Engineer: The binder covers a surface of small ribosomal subunit protein uS7c from Porphyra purpurea where helices, strands and loops present many arginines and lysines, with hydrophobic patches among them.

The target is: MSRRNTAKKRFASPDPLYKSRLVSMLTVRILKSGKKTLAQRIIYQALDIVKERTETDPLNVLEKAIRNITPLVEVKARRVGGSTYQVPIEVRAYRGTNLALRWITRFSRERSGKSMSMKLANEIMDAANETGNSIRKREETHRMAEANKAFAHYRY

The starting design, a three-helix minibinder of 70 residues, is: DDENYEAVIEMAKDILEEIDLNDEDVFDTVEDLVFDFINEMEEKEGKEILTEDELVQIILEIAKIVEENQ

Computed backbone of the complex, before any changes:
Amino acid sequence: MSRRNTAKKRFASPDPLYKSRLVSMLTVRILKSGKKTLAQRIIYQALDIVKERTETDPLNVLEKAIRNITPLVEVKARRVGGSTYQVPIEVRAYRGTNLALRWITRFSRERSGKSMSMKLANEIMDAANETGNSIRKREETHRMAEANKAFAHYRY
Amino acid sequence: DDENYEAVIEMAKDILEEIDLNDEDVFDTVEDLVFDFINEMEEKEGKEILTEDELVQIILEIAKIVEENQ
Repeated sequence: MSRRNTAKKRFASPDPLYKSRLVSMLTVRILKSGKKTLAQRIIYQALDIVKERTETDPLNVLEKAIRNITPLVEVKARRVGGSTYQVPIEVRAYRGTNLALRWITRFSRERSGKSMSMKLANEIMDAANETGNSIRKREETHRMAEANKAFAHYRY
Repeated sequence: DDENYEAVIEMAKDILEEIDLNDEDVFDTVEDLVFDFINEMEEKEGKEILTEDELVQIILEIAKIVEENQ
């Protein structure tokens, strides 16, 4: 037993409070310097803000936000015959969800304001209403794929 | 005990040995490289090689590995 071999198949653990894989996946992206407890606090405070302002289950708002941000297509650089092309590809669900979480986290950080919890809450609520920079990133991603549709045959 | 799942995890570990772990975007970088590896495997096999649940679990395992190496 000289090697670590612990990569067993397991389903993602739900977070302790909301029992949600989505919250667990978001926690990973908020995390800085290995401080999981701080990341969880930021998220829980953001969801409390969402609950207060929408008067609905904040997990449902988050799920809707992520669905709205999730792209269906993207471009991938592909080398064909010595040249590189931007080739449109369909986005699988797992990648789409992770892109949405990356974008909502990034654009939350870029918002004005002092509190990351408030910035995250505002981005979640905006995305659930189909507005905000995370939604604009999804739209840009789709426009880029459409602009390069002539190269779709290089996917194969 | 899926060979494809284990192969992806081992690739992620190999990537982590080559990457600057102090970079702020380490997780995103590893995620993209692992995604590229999965796509290459799927192109070679001509089919999807992992279930949705396996793919989600791979991402969370990558996060653990990144955290353990920072």

Analyst: All structures and binding effects here come from a prediction model, and none from laboratory measurement. Each design mutates the baseline, the best binder so far, and is compared with it.

Engineer: On binder helix 2, Asn39 grazes target Lys76 and Glu42 forms a salt bridge with target Arg92. What do Asn39Tyr and Glu42Trp do?

Analyst: Predicted affinity is about the same, so the baseline stays. Both rings rest against target Arg92, and Tyr39 also meets target Tyr156. The binder shifts and loses salt bridges, which may offset the new packing.

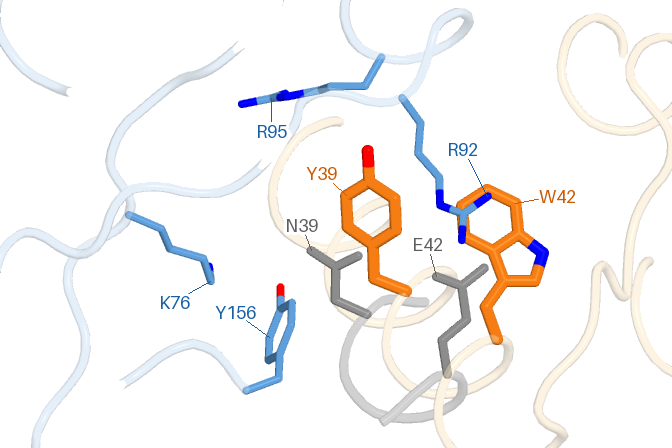
Asn39Tyr and Glu42Trp, with old side chains in gray, new ones in orange, and target Lys76, Arg92 and Tyr156 in blue. In every panel, a dashed line is a polar contact in that particular model; the description keeps to bonds found in a majority of the models.

Engineer: What about Lys13Gln and Ile38Tyr? Lys13, on helix 1, has no steady partner, and Ile38, on helix 2, brushes target Tyr94.

Analyst: The predicted effect is neutral, and neither is kept. Gln13 hydrogen-bonds to target Arg4, while Tyr38 only skims target Arg92. Lost salt bridges to target Arg95 and Lys76 may cancel any gain.

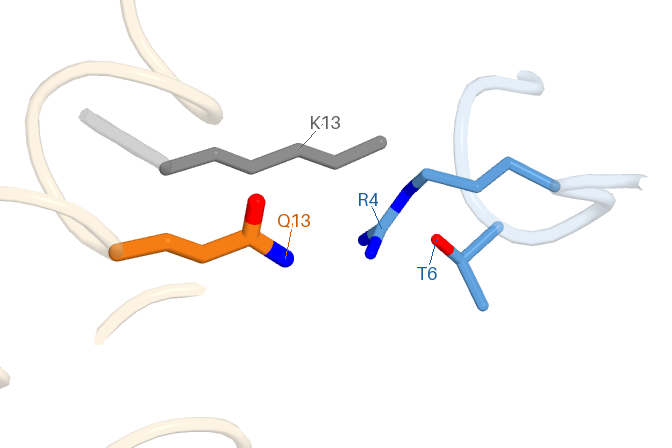
Lys13Gln with target Arg4 and Thr6.

Engineer: Binder loop residues Asp1 and Glu24 lightly touch target Lys9 and Lys32, respectively. How do Asp1Tyr and Glu24Tyr fare?

Analyst: The design scores level with the baseline, which stands. In a shifted pose, Tyr1 finds no lasting partner, while Tyr24 lies against target Lys32 and bonds to it through its own backbone. Salt bridges to target Lys76 and Arg78 disappear, suggesting an even trade.

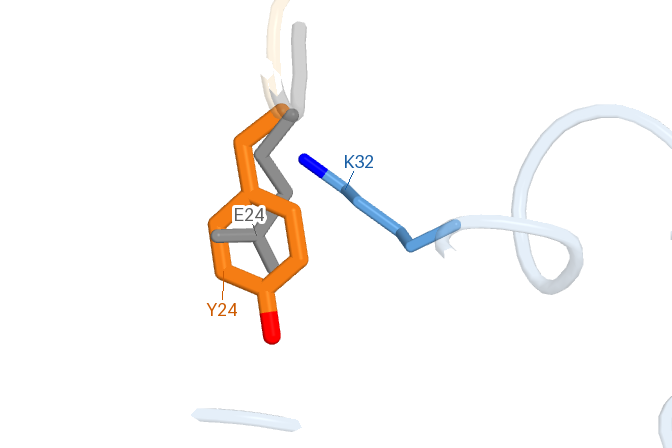
Glu24Tyr with target Lys32, the old binder overlaid on the new pose.

Engineer: Phe27 on binder helix 2 sits against target Val28 and Arg29, and Leu55 on helix 3 against target Tyr94. What comes of Phe27Tyr and Leu55Phe?

Analyst: Predicted binding hardly changes, so both are dropped. The binder moves, Tyr27 loses steady contact, and Phe55 meets target Tyr94 and Asn98. Packing gained at one site may balance packing lost at the other.

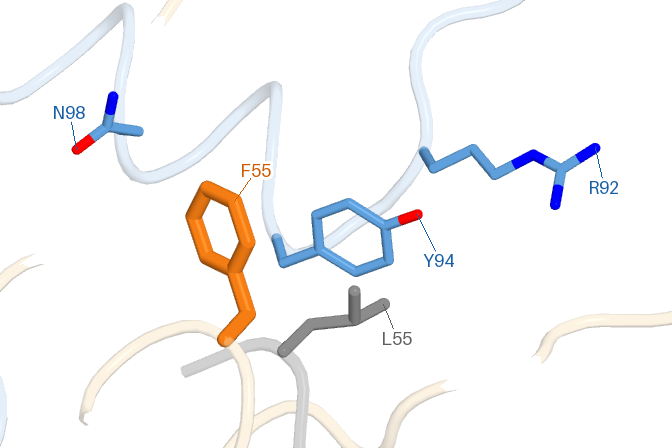
Leu55Phe with target Arg92, Tyr94 and Asn98.

Engineer: And Asn39Tyr with Gln57Asp? Asn39 grazes target Lys76. Gln57, on helix 3, contacts target Arg10 and Phe11 and hydrogen-bonds to the backbone of Arg10 and Ala12.

Analyst: This pair is predicted to improve binding and enters the baseline. Tyr39 rests on target Ile89, while Asp57 keeps touching target Phe11 and bonds to the backbone of Phe11 and Ala12. A ring plausibly suits the hydrophobic isoleucine, and a short carboxylate can accept bonds from backbone amides, but neither mutation is isolated.

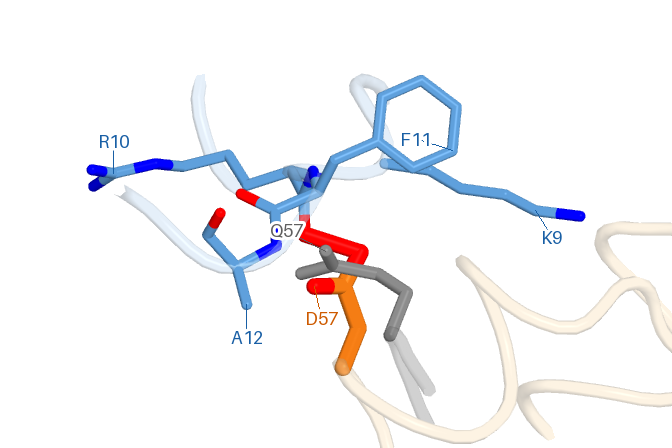
Gln57Asp with target Arg10, Phe11 and Ala12.

Engineer: Binder Tyr39 now covers target Ile89, and Glu67 on helix 3 touches target Gly34. What happens with Tyr39Gln and Glu67Asn?

Analyst: The modelled interaction is about as strong, and the baseline holds. As the pose shifts, Gln39 hydrogen-bonds to target Lys76 and Asn67 meets target Leu31. A polar contact may substitute for the ring in this setting.

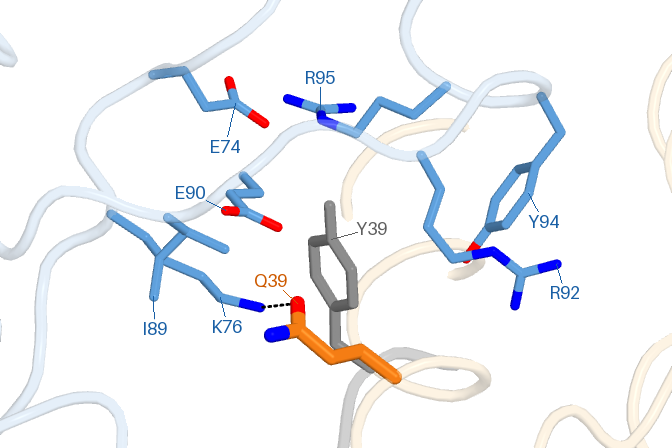
Tyr39Gln with target Lys76, Ile89 and Arg92.

Engineer: On binder helix 2, Glu31 forms salt bridges with target Arg29 and Arg102, and Asp32 with target Arg95 and Arg102. What do Glu31Asp and Asp32Phe give?

Analyst: The predicted effect is strongly negative, and both are discarded. The binder can no longer be placed reliably, so its contacts are unknown. Shortening one acid and removing its neighbour probably disrupts the pairing with this arginine cluster.

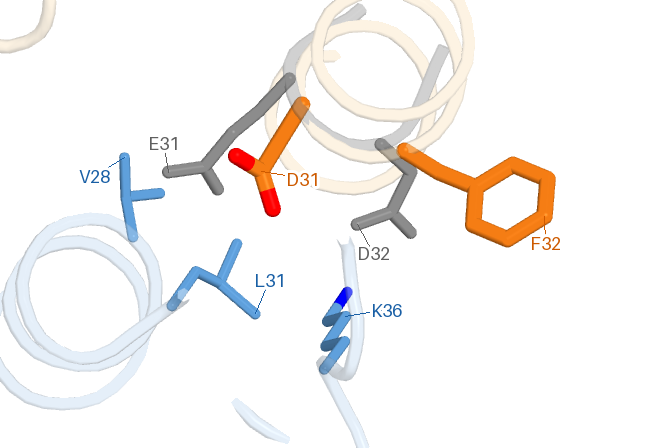
Glu31Asp and Asp32Phe with target Val28, Leu31 and Lys36, the old binder overlaid on the new pose.

Engineer: How about Asp36Lys with Tyr39Gln? On helix 2, Asp36 pairs with target Lys76, and Tyr39 lies on target Ile89.

Analyst: Predicted affinity is similar, and neither is retained. Lys36 has no stable partner, and Gln39 only brushes target Lys76 and Ile89. In the shifted pose, binder Glu43 pairs with that lysine, perhaps cushioning the charge reversal.

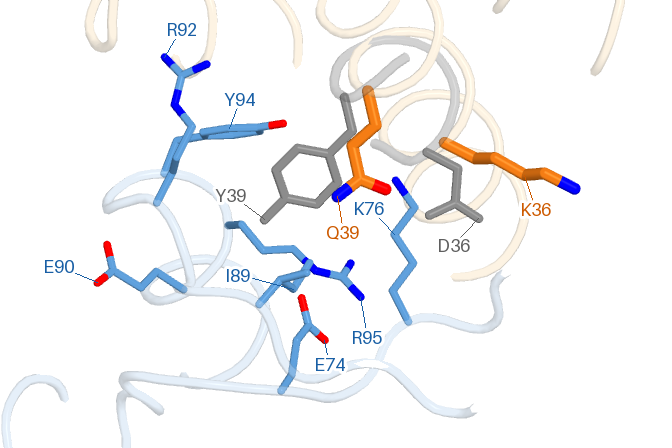
Asp36Lys and Tyr39Gln with target Glu74, Lys76 and Ile89.

Engineer: Binder Asp32 bridges target Arg95 and Arg102, while Asp53 on helix 3 touches target Phe11 and pairs with target Arg21. What of Asp32Trp and Asp53Met?

Analyst: The design scores far below the baseline and is dropped. No dependable binding pose emerges. Both designs with an aromatic at binder position 32 fare badly, suggesting that the acid matters, although each carries another mutation.

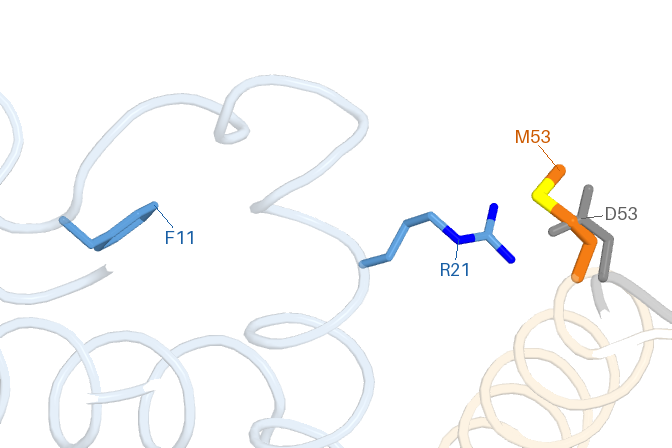
Asp53Met with target Phe11 and Arg21.

Engineer: Binder Glu42 pairs with target Arg92, and binder Leu55 leans on target Tyr94. What do Glu42Asp and Leu55Tyr do?

Analyst: The modelled interaction gets stronger, making this the baseline. Asp42 keeps the salt bridge and also nestles against target Arg92, while Tyr55 stays on target Tyr94. The pose shifts, bringing binder Phe35 onto target Ile89 and binder Tyr39 onto target Lys76. The shorter acid and larger ring may together seat the helices better.

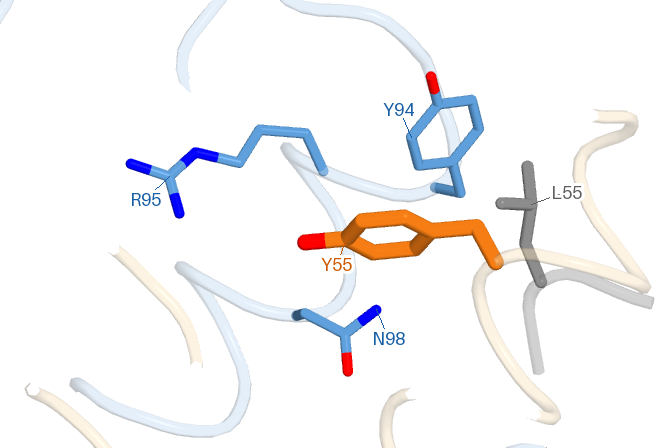
Leu55Tyr with target Tyr94, Arg95 and Asn98.

Engineer: And Tyr5Glu with Phe35Trp? Tyr5 on helix 1 now lacks steady contact, and Phe35 on helix 2 rests on target Ile89 and Arg95.

Analyst: There is little predicted effect, so the baseline remains. Glu5 forms a salt bridge with target Lys8, and Trp35 lies against target Arg92 and Arg95. Either ring seems able to fit along an arginine side chain.

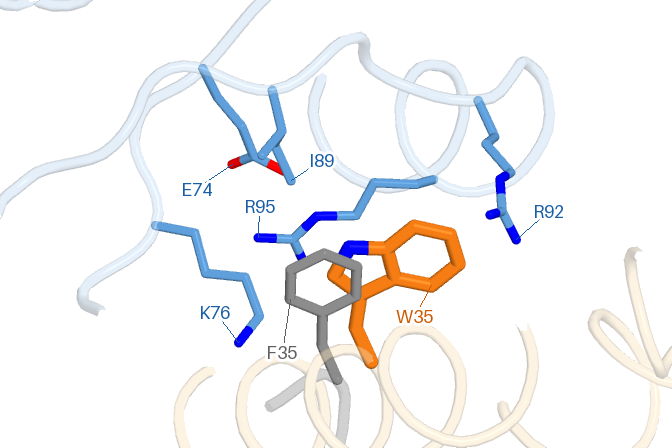
Phe35Trp with target Ile89, Arg92 and Arg95.

Engineer: Ile9 on binder helix 1 has no regular partner. On helix 3, Glu52 touches target Tyr94, while Glu67 touches target Leu31 and Gly34, bonding to the latter's backbone. What about Ile9Arg, Glu52Gly and Glu67Arg?

Analyst: They leave predicted binding roughly unchanged and are not kept. Arg9 meets target Ala7, and Gly52 scarcely reaches target Tyr94. Arg67 contacts target Leu31 and shares a backbone hydrogen bond with target Ser33, but lies near target Arg109. Repulsion there and a lost salt bridge to target Arg29 may offset the gains.

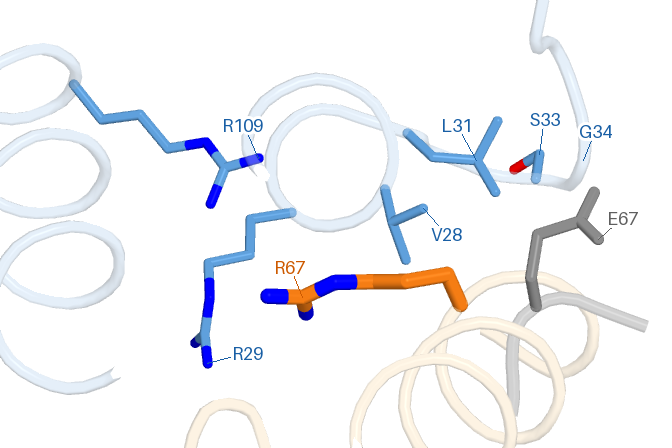
Glu67Arg with target Leu31, Ser33 and Arg109.

Engineer: What follows from Phe27Tyr, Tyr39Asp and Asp57Gln? Phe27 contacts target Arg29, and Tyr39 target Lys76 and Ile89. Asp57 touches target Arg10 and Phe11 and bonds to the backbone of Phe11 and Ala12.

Analyst: Predicted affinity is much lower, so the baseline stays. The binder shifts, Tyr27 merely grazes target Leu31, and Gln57 keeps only the bond to target Ala12. Asp39 gains salt bridges to target Lys76 and Arg92, which apparently cannot make up for the lost packing and backbone bonding.

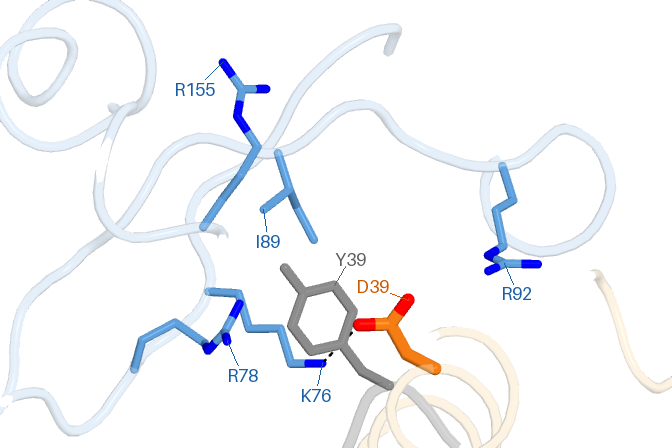
Tyr39Asp with target Lys76, Ile89 and Arg92.

Engineer: With binder Tyr39 on target Lys76 and Ile89, and binder Tyr55 on target Tyr94, how do Tyr39Gln and Tyr55Phe fare?

Analyst: They are predicted to impair binding and are set aside. Gln39 hydrogen-bonds to target Lys76 but leaves Ile89, while Phe55 meets target Tyr94 and Arg95. Since Gln39 is tolerated in earlier designs, the cost may lie in the missing hydroxyl at 55, or in this pose relying more on Tyr39.

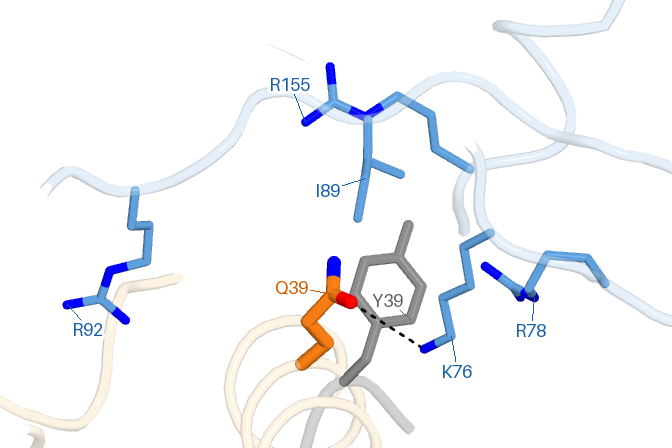
Tyr39Gln with target Lys76, Arg78 and Ile89.

Engineer: Glu43 on binder helix 2 pairs with target Arg78, and Ile59 on helix 3 skims target Arg29 and Asn98. What about Glu43Tyr and Ile59Asp?

Analyst: The modelled interaction gets far weaker, and neither is kept. In an altered pose, Tyr43 trades its salt bridge for contact with target Tyr156. Asp59 pairs with target Arg29 and hydrogen-bonds to target Tyr94, while binder Asp28 loses its own bridge to that arginine. Partly burying a new charge may cost more than these bonds return.

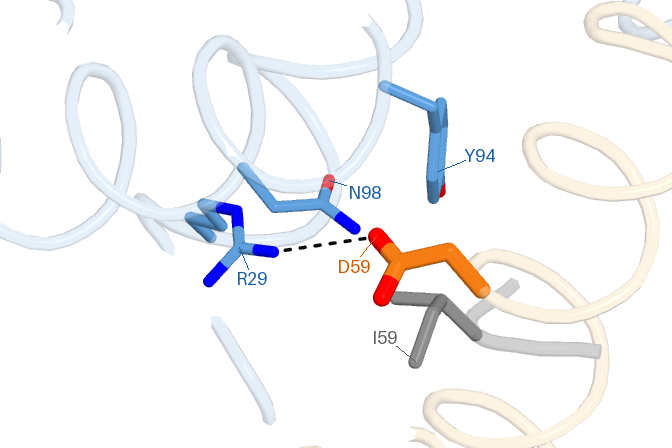
Ile59Asp with target Arg29, Tyr94 and Asn98.

Engineer: And Tyr39Asn, Tyr55Leu and Asp57Glu? Tyr39 covers target Lys76 and Ile89, Tyr55 meets target Tyr94, and Asp57 holds the target's Arg10 to Ala12 stretch.

Analyst: The predicted effect is negative, leaving the baseline in place. The binder moves, and Asn39 only brushes target Arg92, though Leu55 still contacts target Tyr94. Glu57 gains a salt bridge to target Arg10 but loses the bond to target Phe11's backbone. The missing rings, the longer acid or both could be responsible.

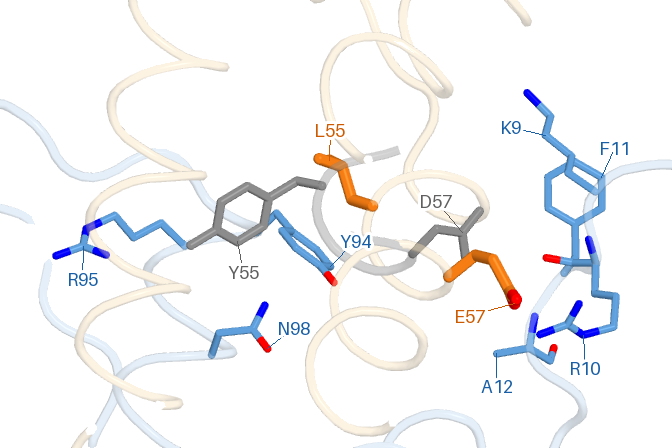
Asp57Glu and Tyr55Leu with target Arg10, Phe11, Ala12 and Tyr94.

Engineer: Val56 on binder helix 3 sits against target Met25. What if Val56Thr accompanies Tyr39Gln, which replaces the ring on target Lys76 and Ile89?

Analyst: That design scores slightly below the baseline and is not adopted. Gln39 again bonds to target Lys76, while Thr56 makes only faint contact with target Ala12, Arg21 and Met25. A hydroxyl may suit the methionine less than a methyl does, though reduced packing on target Ile89 could also contribute.

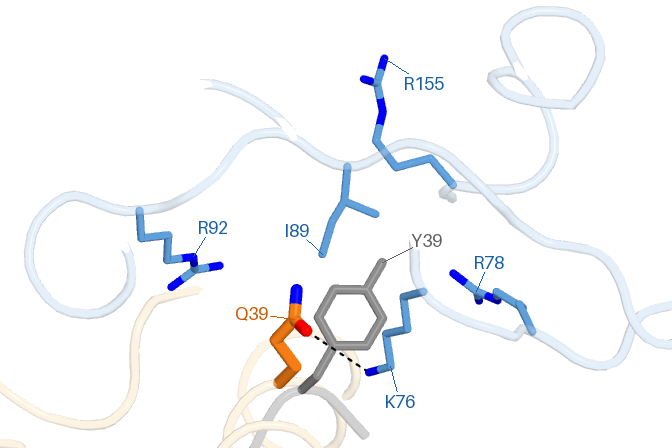
Tyr39Gln with target Lys76, Ile89 and Arg92.

Engineer: On binder helix 3, Glu54 pairs with target Lys9, Ala63 grazes target Val28, and Glu67 contacts target Leu31 and Gly34. What do Glu54Gln, Ala63Gly and Glu67Arg do?

Analyst: Predicted affinity is higher, and all three join the baseline. Gln54 has no steady partner, and Gly63 still grazes target Val28. Arg67 lies on target Leu31, hydrogen-bonds to the backbone of target Val28 and Arg29, and bonds backbone to backbone with target Gly34. These contacts may outweigh repulsion from nearby target Arg109. Glu67Arg also appears in a neutral design, so any benefit seems to depend on the accompanying mutations.

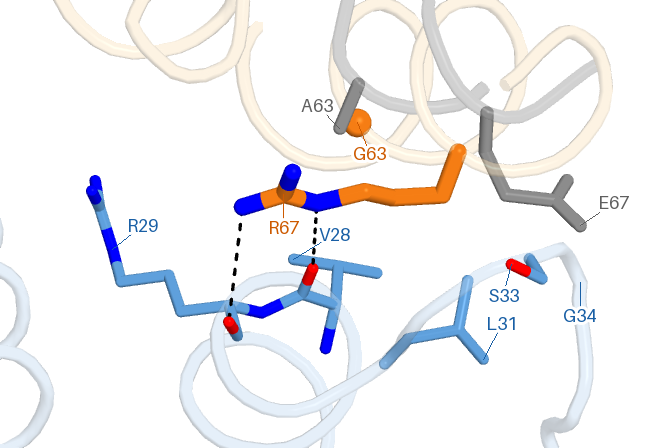
Glu67Arg and Ala63Gly with target Val28, Arg29, Leu31 and Gly34.

Engineer: Binder Ile38 brushes target Tyr94, and Glu48, in a binder loop, lies against target Arg92 in a salt bridge. How about Ile38Val and Glu48Asp?

Analyst: Predicted binding is essentially unchanged, so the baseline stands. Val38 still brushes target Tyr94 and Asp48 keeps the salt bridge, which probably explains why shorter side chains are tolerated.

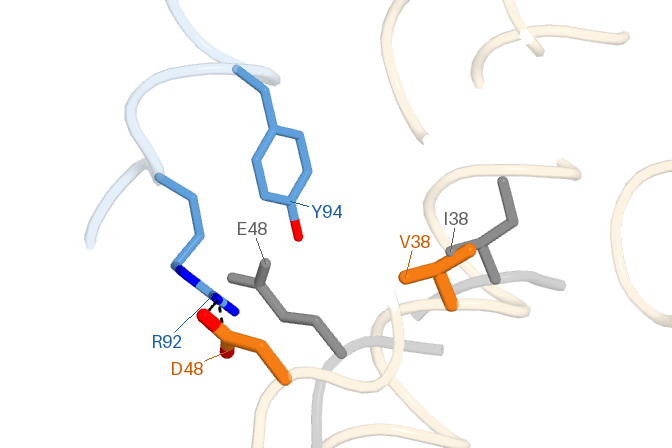
Glu48Asp and Ile38Val with target Arg92 and Tyr94.

Engineer: Which design is best overall?

Analyst: The one carrying Asn39Tyr, Glu42Asp, Glu54Gln, Leu55Tyr, Gln57Asp, Ala63Gly and Glu67Arg. It scores far above the start, with moderate confidence in its predicted interface.

Its sequence is: DDENYEAVIEMAKDILEEIDLNDEDVFDTVEDLVFDFIYEMDEKEGKEILTEDQYVDIILEIGKIVRENQ

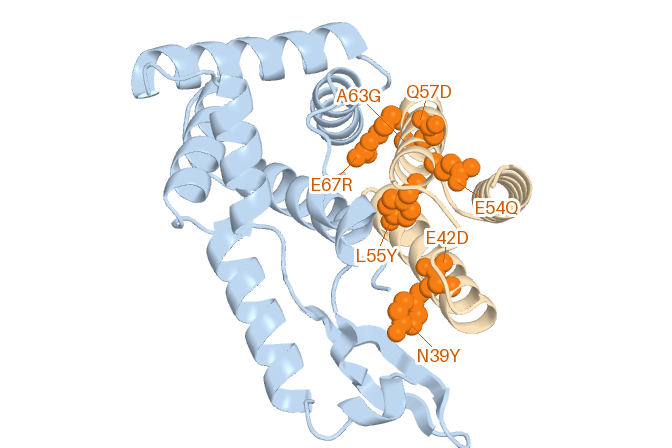
The whole final complex, with the target pale blue, the binder pale orange, and side chains that differ from the start as orange spheres.

Engineer: What does this target want from a binder?

Analyst: The predictions favor an acidic face on helix 2. Binder Asp28, Glu31 and Asp32 engage the target's cluster of Arg29, Arg95, Arg102 and Arg106, while acids at binder positions 36, 40, 42, 43 and 48 meet target Lys76, Arg78 and Arg92. On helix 3, Asp53 and Asp57 both pair with target Arg21 in the final model.

They also favor rings among those charges: binder Phe27 on target Val28 and Arg29, binder Phe35 and Tyr39 on target Lys76 and Ile89, and binder Tyr55 on target Tyr94. The binder's hydrophobic Val56, Ile59 and Leu60 cover target Met25, Val28 and Asn98, and its long Arg67 reaches the target backbone.

The predictions argue against aromatics at binder position 32, acids at 39 or 59, and giving up packing just to add salt bridges. Mutations in helix 1 bring no evident gain. Because every design combines mutations, these preferences for individual positions remain inferences.